A binder for this PucR family transcriptional regulator from Streptomyces faces a mixed surface. Leucines, alanines and aromatic rings, which gain from being shielded from water, lie beside charged groups, which need either water or a polar partner.

The target sequence is: MRLEPERRVFAVAELRVPQLVAMAVRQERARCAEALLSGLHEREDWPVLRETLVAWAECGFQLVGTARRLAVHRNTLLYRLAKIEELSTRDVRDPRTAMALYLACLADAL

The starting design, a three-helix minibinder of 71 residues, is: SSEAEFEARLEEVRERLLRPRNFFRRMYERALAEGADEEEIEFLRQAIEALGSGEAHEFVVELARRKRAAQ

Modelled complex:
């Protein structure tokens, strides 16, 4: 099987289709990550919520360590995390959400 | 320059991405021990790898550059 025009088209498609699919997947992942922040990003206190999410991930998702790093009481941290969950409609302890929010917040802070 | 400062901040992110790896590793070990579904276990394995291999950093770079380009 193989005509030169057909082979050339399939070879080009085979060499390019995996790259095009990977590019489209990366773009869709980026849009999804940005969408996670849409309800949060508009808030007046977004910089505080963003810093909270970054510290949350970098302190291993532990209340005491995170509160210490942020120099706030544990109850203040709980309030901020609950606000983030309400606004995002996501569980900040869920590993998939935790990963996506962390990466999105790091990029947003640059 | 402004671009050089941006690139320096991107490189600092590389080290920061290593910090949550121990959490995902512990989650992975717990998921195995508790018999979590295969999809959750595979996600955790991939997260640990992505945070250590530079893949997560490349994604953060992509997000940051998209934001910068939109400004």
């Amino acid at each position: 099987m193989r005509l030169e025009p057909e082979r050339r088209v399939f070879a080009v498609a085979e060499l390019r289709v995996p790259q095009l699919v990977a590019m489209a997947v990366r773009q869709e992942r980026a849009r999804c990550a940005e969408a996670l922040l849409s309800g949060l990003h508009e808030r007046e206190d977004w910089p505080v919520l963003r810093e909270t999410l970054v510290a949350w991930a970098e302190c291993g998702f532990q209340l005491v360590g995170t509160a210490r790093r942020l120099a706030v009481h544990r109850n203040t941290l709980l309030y901020r995390l609950a606000k983030i969950e309400e606004l995002s409609t996501r569980d900040v302890r869920d590993p998939r959400t935790a990963m996506a929010l962390y990466l999105a917040c790091l990029a947003d802070a640059l | 320059s402004s671009e050089a400062e941006f690139e320096a901040r991107l490189e600092e992110v590389r080290e920061r991405l290593l910090r949550p790896r121990n959490f995902f590793r512990r989650m992975y070990e717990r998921a195995l021990a508790e018999g979590a579904d295969e999809e959750e276990i595979e996600f955790l394995r991939q997260a640990i790898e992505a945070l250590g291999s530079g893949e997560a950093h490349e994604f953060v770079v992509e997000l940051a550059r998209r934001k910068r380009a939109a400004q």

All structures and outcomes here come from computer prediction, with nothing measured in an experiment. Each step makes its swaps together on the reference, the best design so far, so an outcome belongs to the whole set.

In step 1, E40Q+F59Y+E62Y is predicted to be tolerated. On helix 3, binder Y59 keeps the old ring's contact with target R29 and L103. Binder Y62 trades a salt bridge to target R26 for packing and backbone hydrogen bonds, while binder Q40 only grazes the surface. The starting design remains the reference.

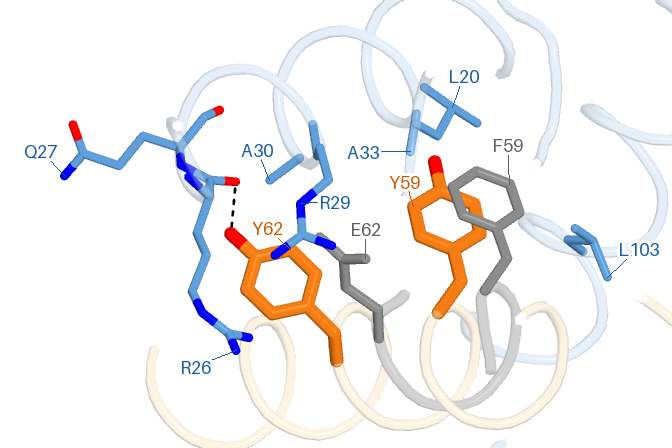
F59Y+E62Y, with old side chains gray, new ones orange, and target residues, including R26, R29 and L103, blue. These views use one predicted model apiece and draw its polar contacts as dashes; some don't hold up in repeat predictions, and the text doesn't count them.

Step 2, V13L+R16V+F43L, is expected to hurt badly. On helix 1, binder L13 adds contact with target L106, but valine cannot replace the salt bridge from binder R16 to target E58. On helix 2, binder L43 leaves target P95 and R96, and the whole binder shifts.

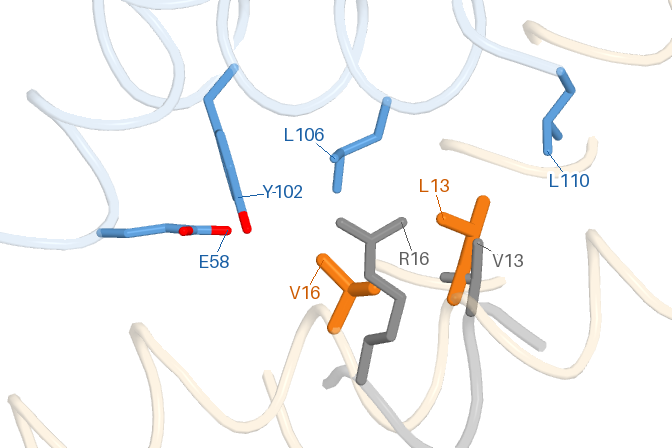
R16V+V13L with target E58, Y102, L106 and L110, the old binder overlaid on the new pose.

With F24M+F43V+L44G in step 3, the modelled interaction gets much weaker. All three original side chains touch target P95, and binder F24 also covers target M99. No replacement holds a steady contact and the binder moves, suggesting that this nonpolar patch needs covering.

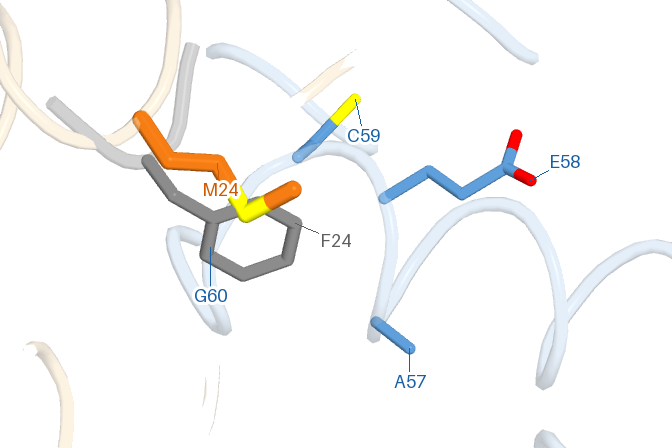
F24M near target residues A57 to G60, the old binder overlaid on the new pose.

Step 4, V13S+F43L, is predicted to be very damaging. Small, polar serine loses binder V13's contact with target L110, and binder R9 and L10 also let go of that end of the target. Binder L43 slips from target P95 to lie against target R16 and R96.

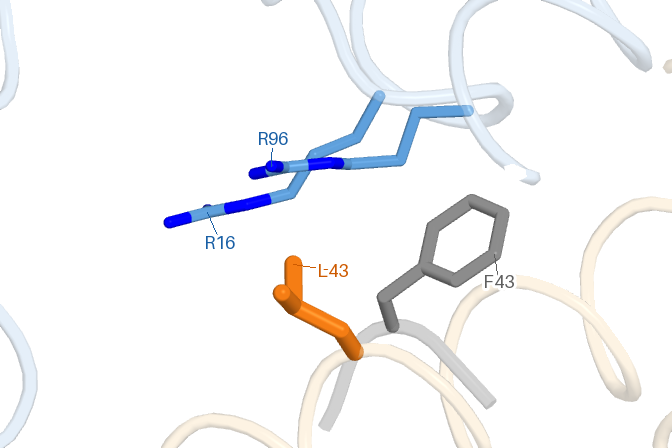
F43L with target R16 and R96, the old binder overlaid on the new pose.

In step 5, F6L+F59I is predicted to be advantageous. Binder L6 rests on target L110, which the phenylalanine only brushed. Binder I59 keeps target R29, A30 and L103, and binder E58 gains a salt bridge to target R26. The smaller side chains may let the helices settle better. Both swaps enter the reference.

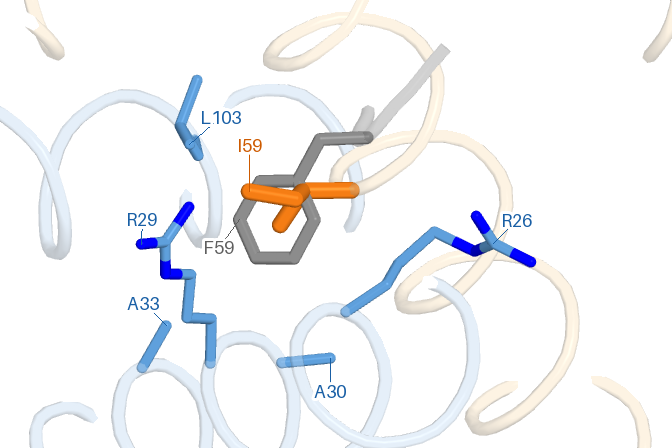
F59I among target R26, R29, A30, A33 and L103.

Step 6, V13W+F24V, is predicted to be severely harmful. It puts a bulky ring where binder V13 skims target L106 and L110, and removes the ring lying on target P95 and M99. The variant cannot be placed reliably, so crowding and lost packing are only conjectures.

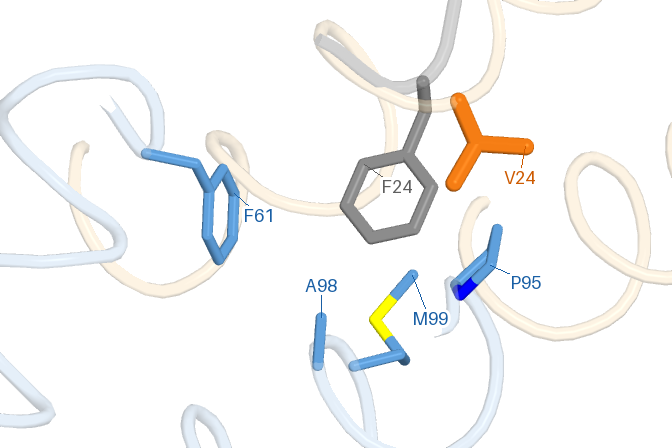
F24V near target F61, P95, A98 and M99, the variant overlaid on the earlier pose.

R19Q+F43E+V60L, step 7, is also expected to hurt greatly. The swaps remove binder R19's charge pairing with target E58, put an acid where a ring meets target P95, and enlarge the valine facing target L103 and A107. With no trustworthy placement, the cause stays open.

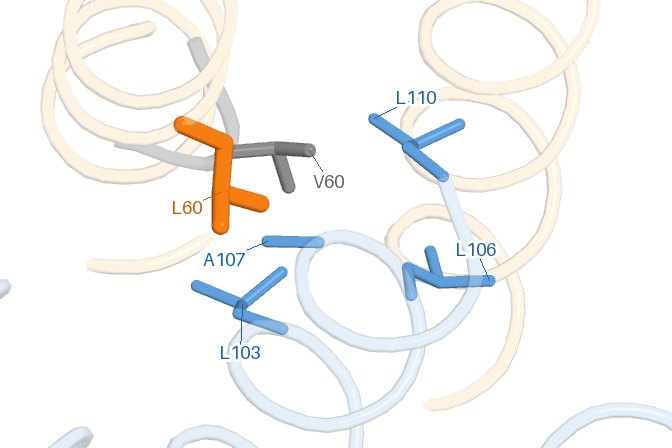
V60L near target L103, L106, A107 and L110, the variant overlaid on the earlier pose.

In step 8, F24Y+E62T is predicted to be harmless. Binder Y24 preserves the aromatic packing on target P95 and M99 and adds hydrogen bonds to their backbone. Binder T62 keeps glutamate's contact with target Q27 and A30. The extra bonds bring no net gain, and neither swap is kept.

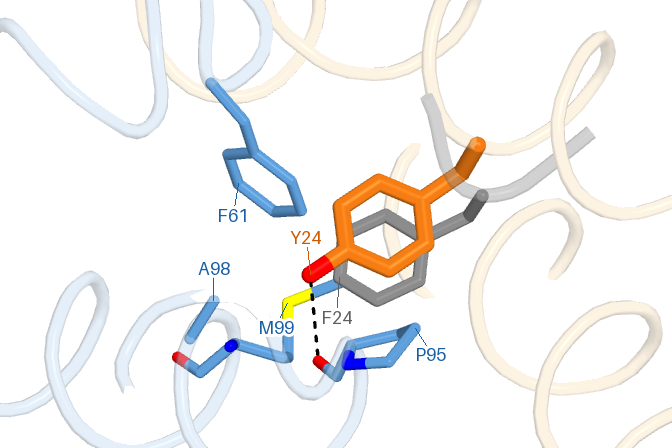
F24Y with target F61, P95, A98 and M99.

The swaps of step 9, L10N+L17R+P20A, make the modelled interaction far weaker. Binder N10 releases target L110, binder R17 scarcely reaches target Y102 and L106, and binder A20 leaves target F61 and Y102. Polar groups are probably poor substitutes for leucines on this oily face.

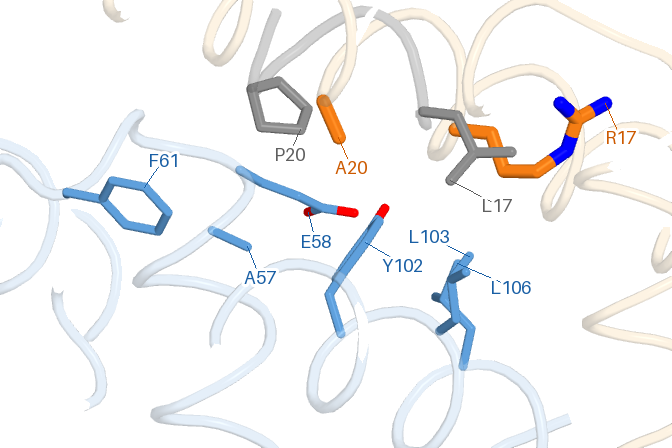
P20A+L17R near target E58, F61, Y102 and L106.

Step 10, P20T+F23M+F43T, is predicted to be helpful. Binder T20 packs against target Y102 and hydrogen-bonds to it, something proline's side chain cannot do. Flexible binder M23 lies along target E58, C59 and G60, while binder T43 touches target F61 and P95. This fit seems to outweigh losing the salt bridge from binder R19, and it shows that position 43 can do without a ring. All three swaps join the reference.

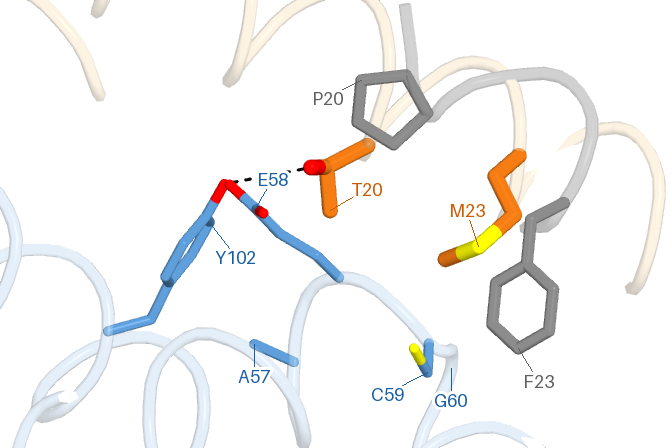
F23M+P20T with target A57 to G60 and Y102, the old binder overlaid on the new pose.

In step 11, R9L+M27I is predicted to be harmful. Both positions keep their partners: target L110 for binder residue 9, and target G60 and Q62 for residue 27. Binder M23, however, loses its hold on target E58 to G60, perhaps because branched isoleucine is a less accommodating neighbour than methionine.

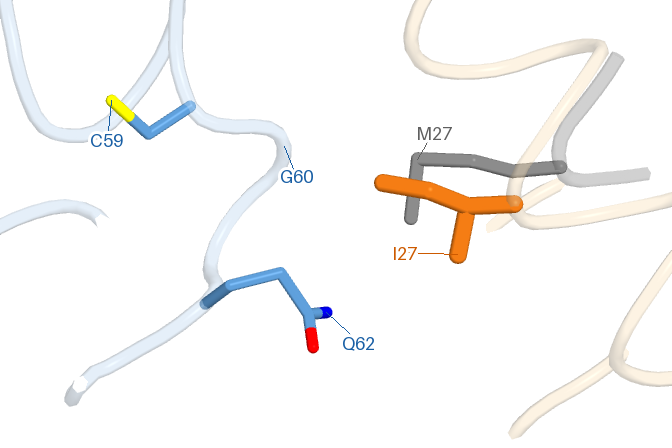
M27I beside target C59, G60 and Q62.

Step 12, R16I+E58Q+R66V, is predicted to be highly damaging. It breaks the salt bridges from binder R16 to target E58, binder E58 to target R26, and binder R66 to target E34. The neutral replacements make little contact and the binder shifts, so these charge pairs may collectively help position it.

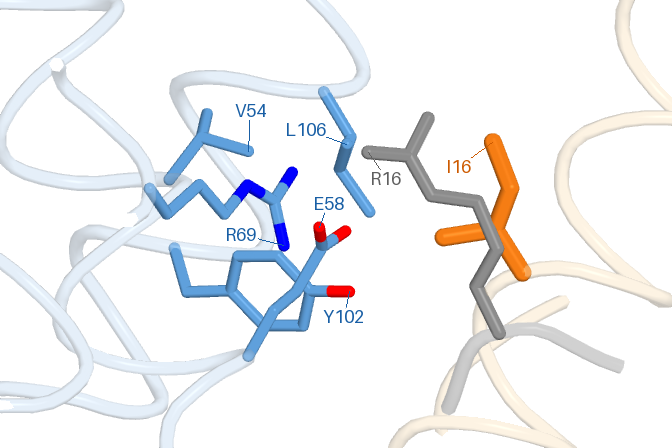
R16I near target V54, E58, R69, Y102 and L106.

Q46F+V60A+E62D, step 13, is expected to hurt considerably. Binder F46 adds target R96 to its contact with target P95, but binder A60 loses target L103, and the shorter D62 hardly reaches target A30. Thinner packing along helix 3 is a plausible cause.

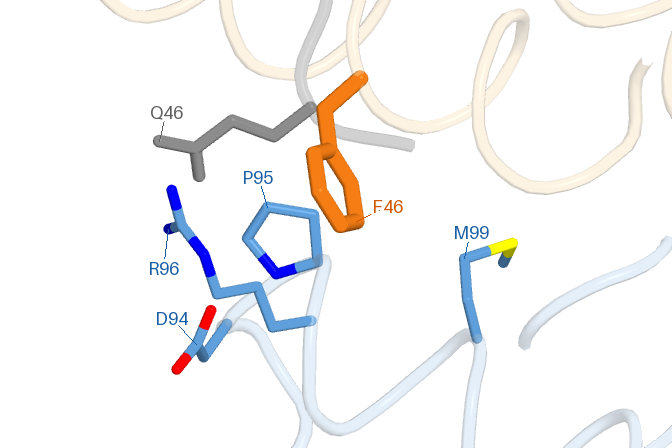
Q46F with target D94, P95, R96 and M99.

With L10E+L51M in step 14, the modelled interaction gets weaker. Binder E10 still touches target L110, but brings a charge to a nonpolar partner. Binder M51 keeps target M99 while losing target Y102. Either change could account for the decline.

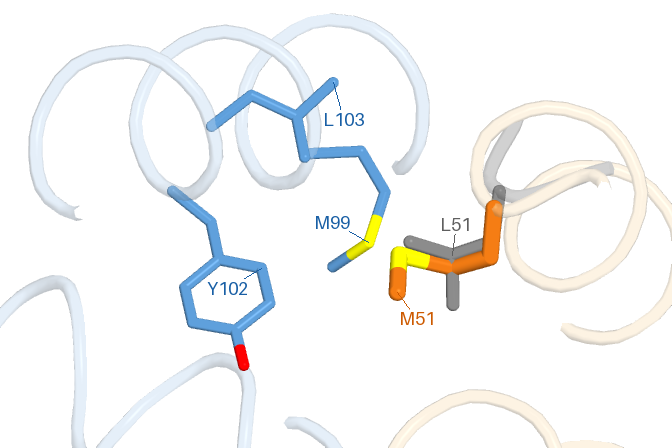
L51M near target M99, Y102 and L103.

Step 15, R16M+L51G+E58Y, is predicted to be damaging. Binder M16 packs on target L106 and binder Y58 on target R26, but both original salt bridges disappear. Glycine, lacking a side chain, gives up most of binder L51's contact with target M99 and Y102. The new packing apparently cannot cover these losses.

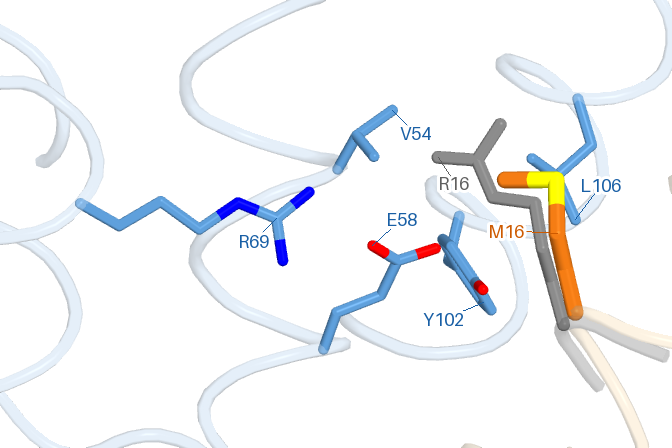
R16M near target V54, E58, R69, Y102 and L106.

In step 16, L17V+A56V+V60W is predicted to be very harmful. The shorter binder V17 loses target L106, while binder V56 stays on target L103. Binder W60 abandons target L103 and A107 for target L110, suggesting that the ring is too large for the valine's place.

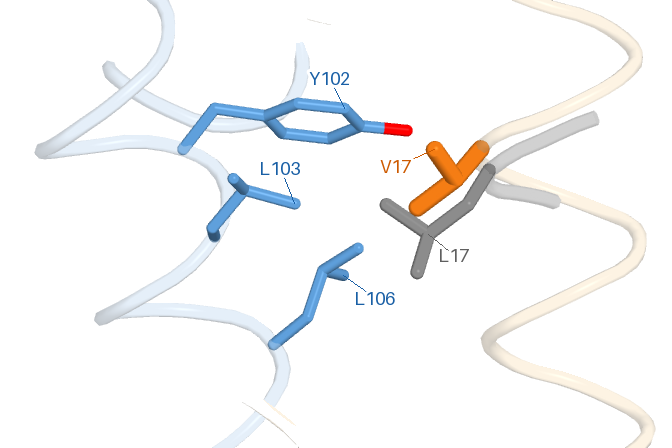
L17V facing target Y102, L103 and L106.

The best design is the one from step 10, carrying F6L+P20T+F23M+F43T+F59I. Its interface is modelled with confidence, and its predicted interaction is much stronger than that of the starting design.

Its sequence is: SSEAELEARLEEVRERLLRTRNMFRRMYERALAEGADEEEIETLRQAIEALGSGEAHEIVVELARRKRAAQ

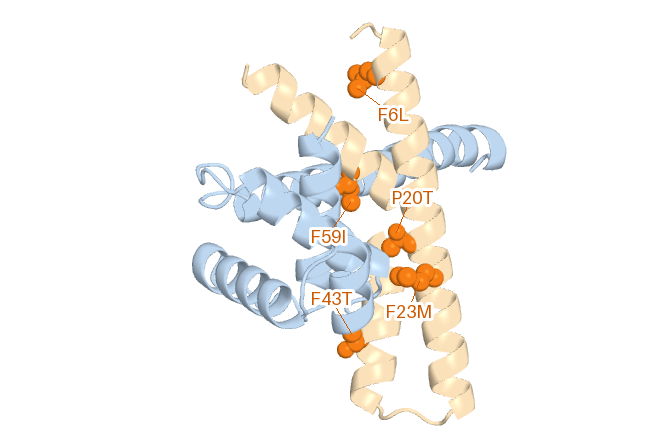
The final complex, with the target pale blue, the binder pale orange and side chains that differ from the start as orange spheres.

The predictions favor a nonpolar centre of moderately sized side chains, although no swap is tested alone. Binder L17, L51, I59, V60 and L63 together cover target M99, Y102, L103, L106 and A107, while binder L10 meets target L110. Position 60 appears size-sensitive, since designs with alanine, leucine or tryptophan there all fare much worse.

Around the target's G60 and F61 loop, the favored binder has an aromatic ring at 24, methionines at 23 and 27, and threonine at 43, with T20 hydrogen-bonding to target Y102 nearby. At the edges, it pairs binder R16, E58 and R66 with target E58, R26 and E34, respectively. The predictions argue against stripping these charges, putting polar residues at binder positions 10 or 17, or removing the ring at 24, and they give no reason to think that a larger side chain is in itself a better one.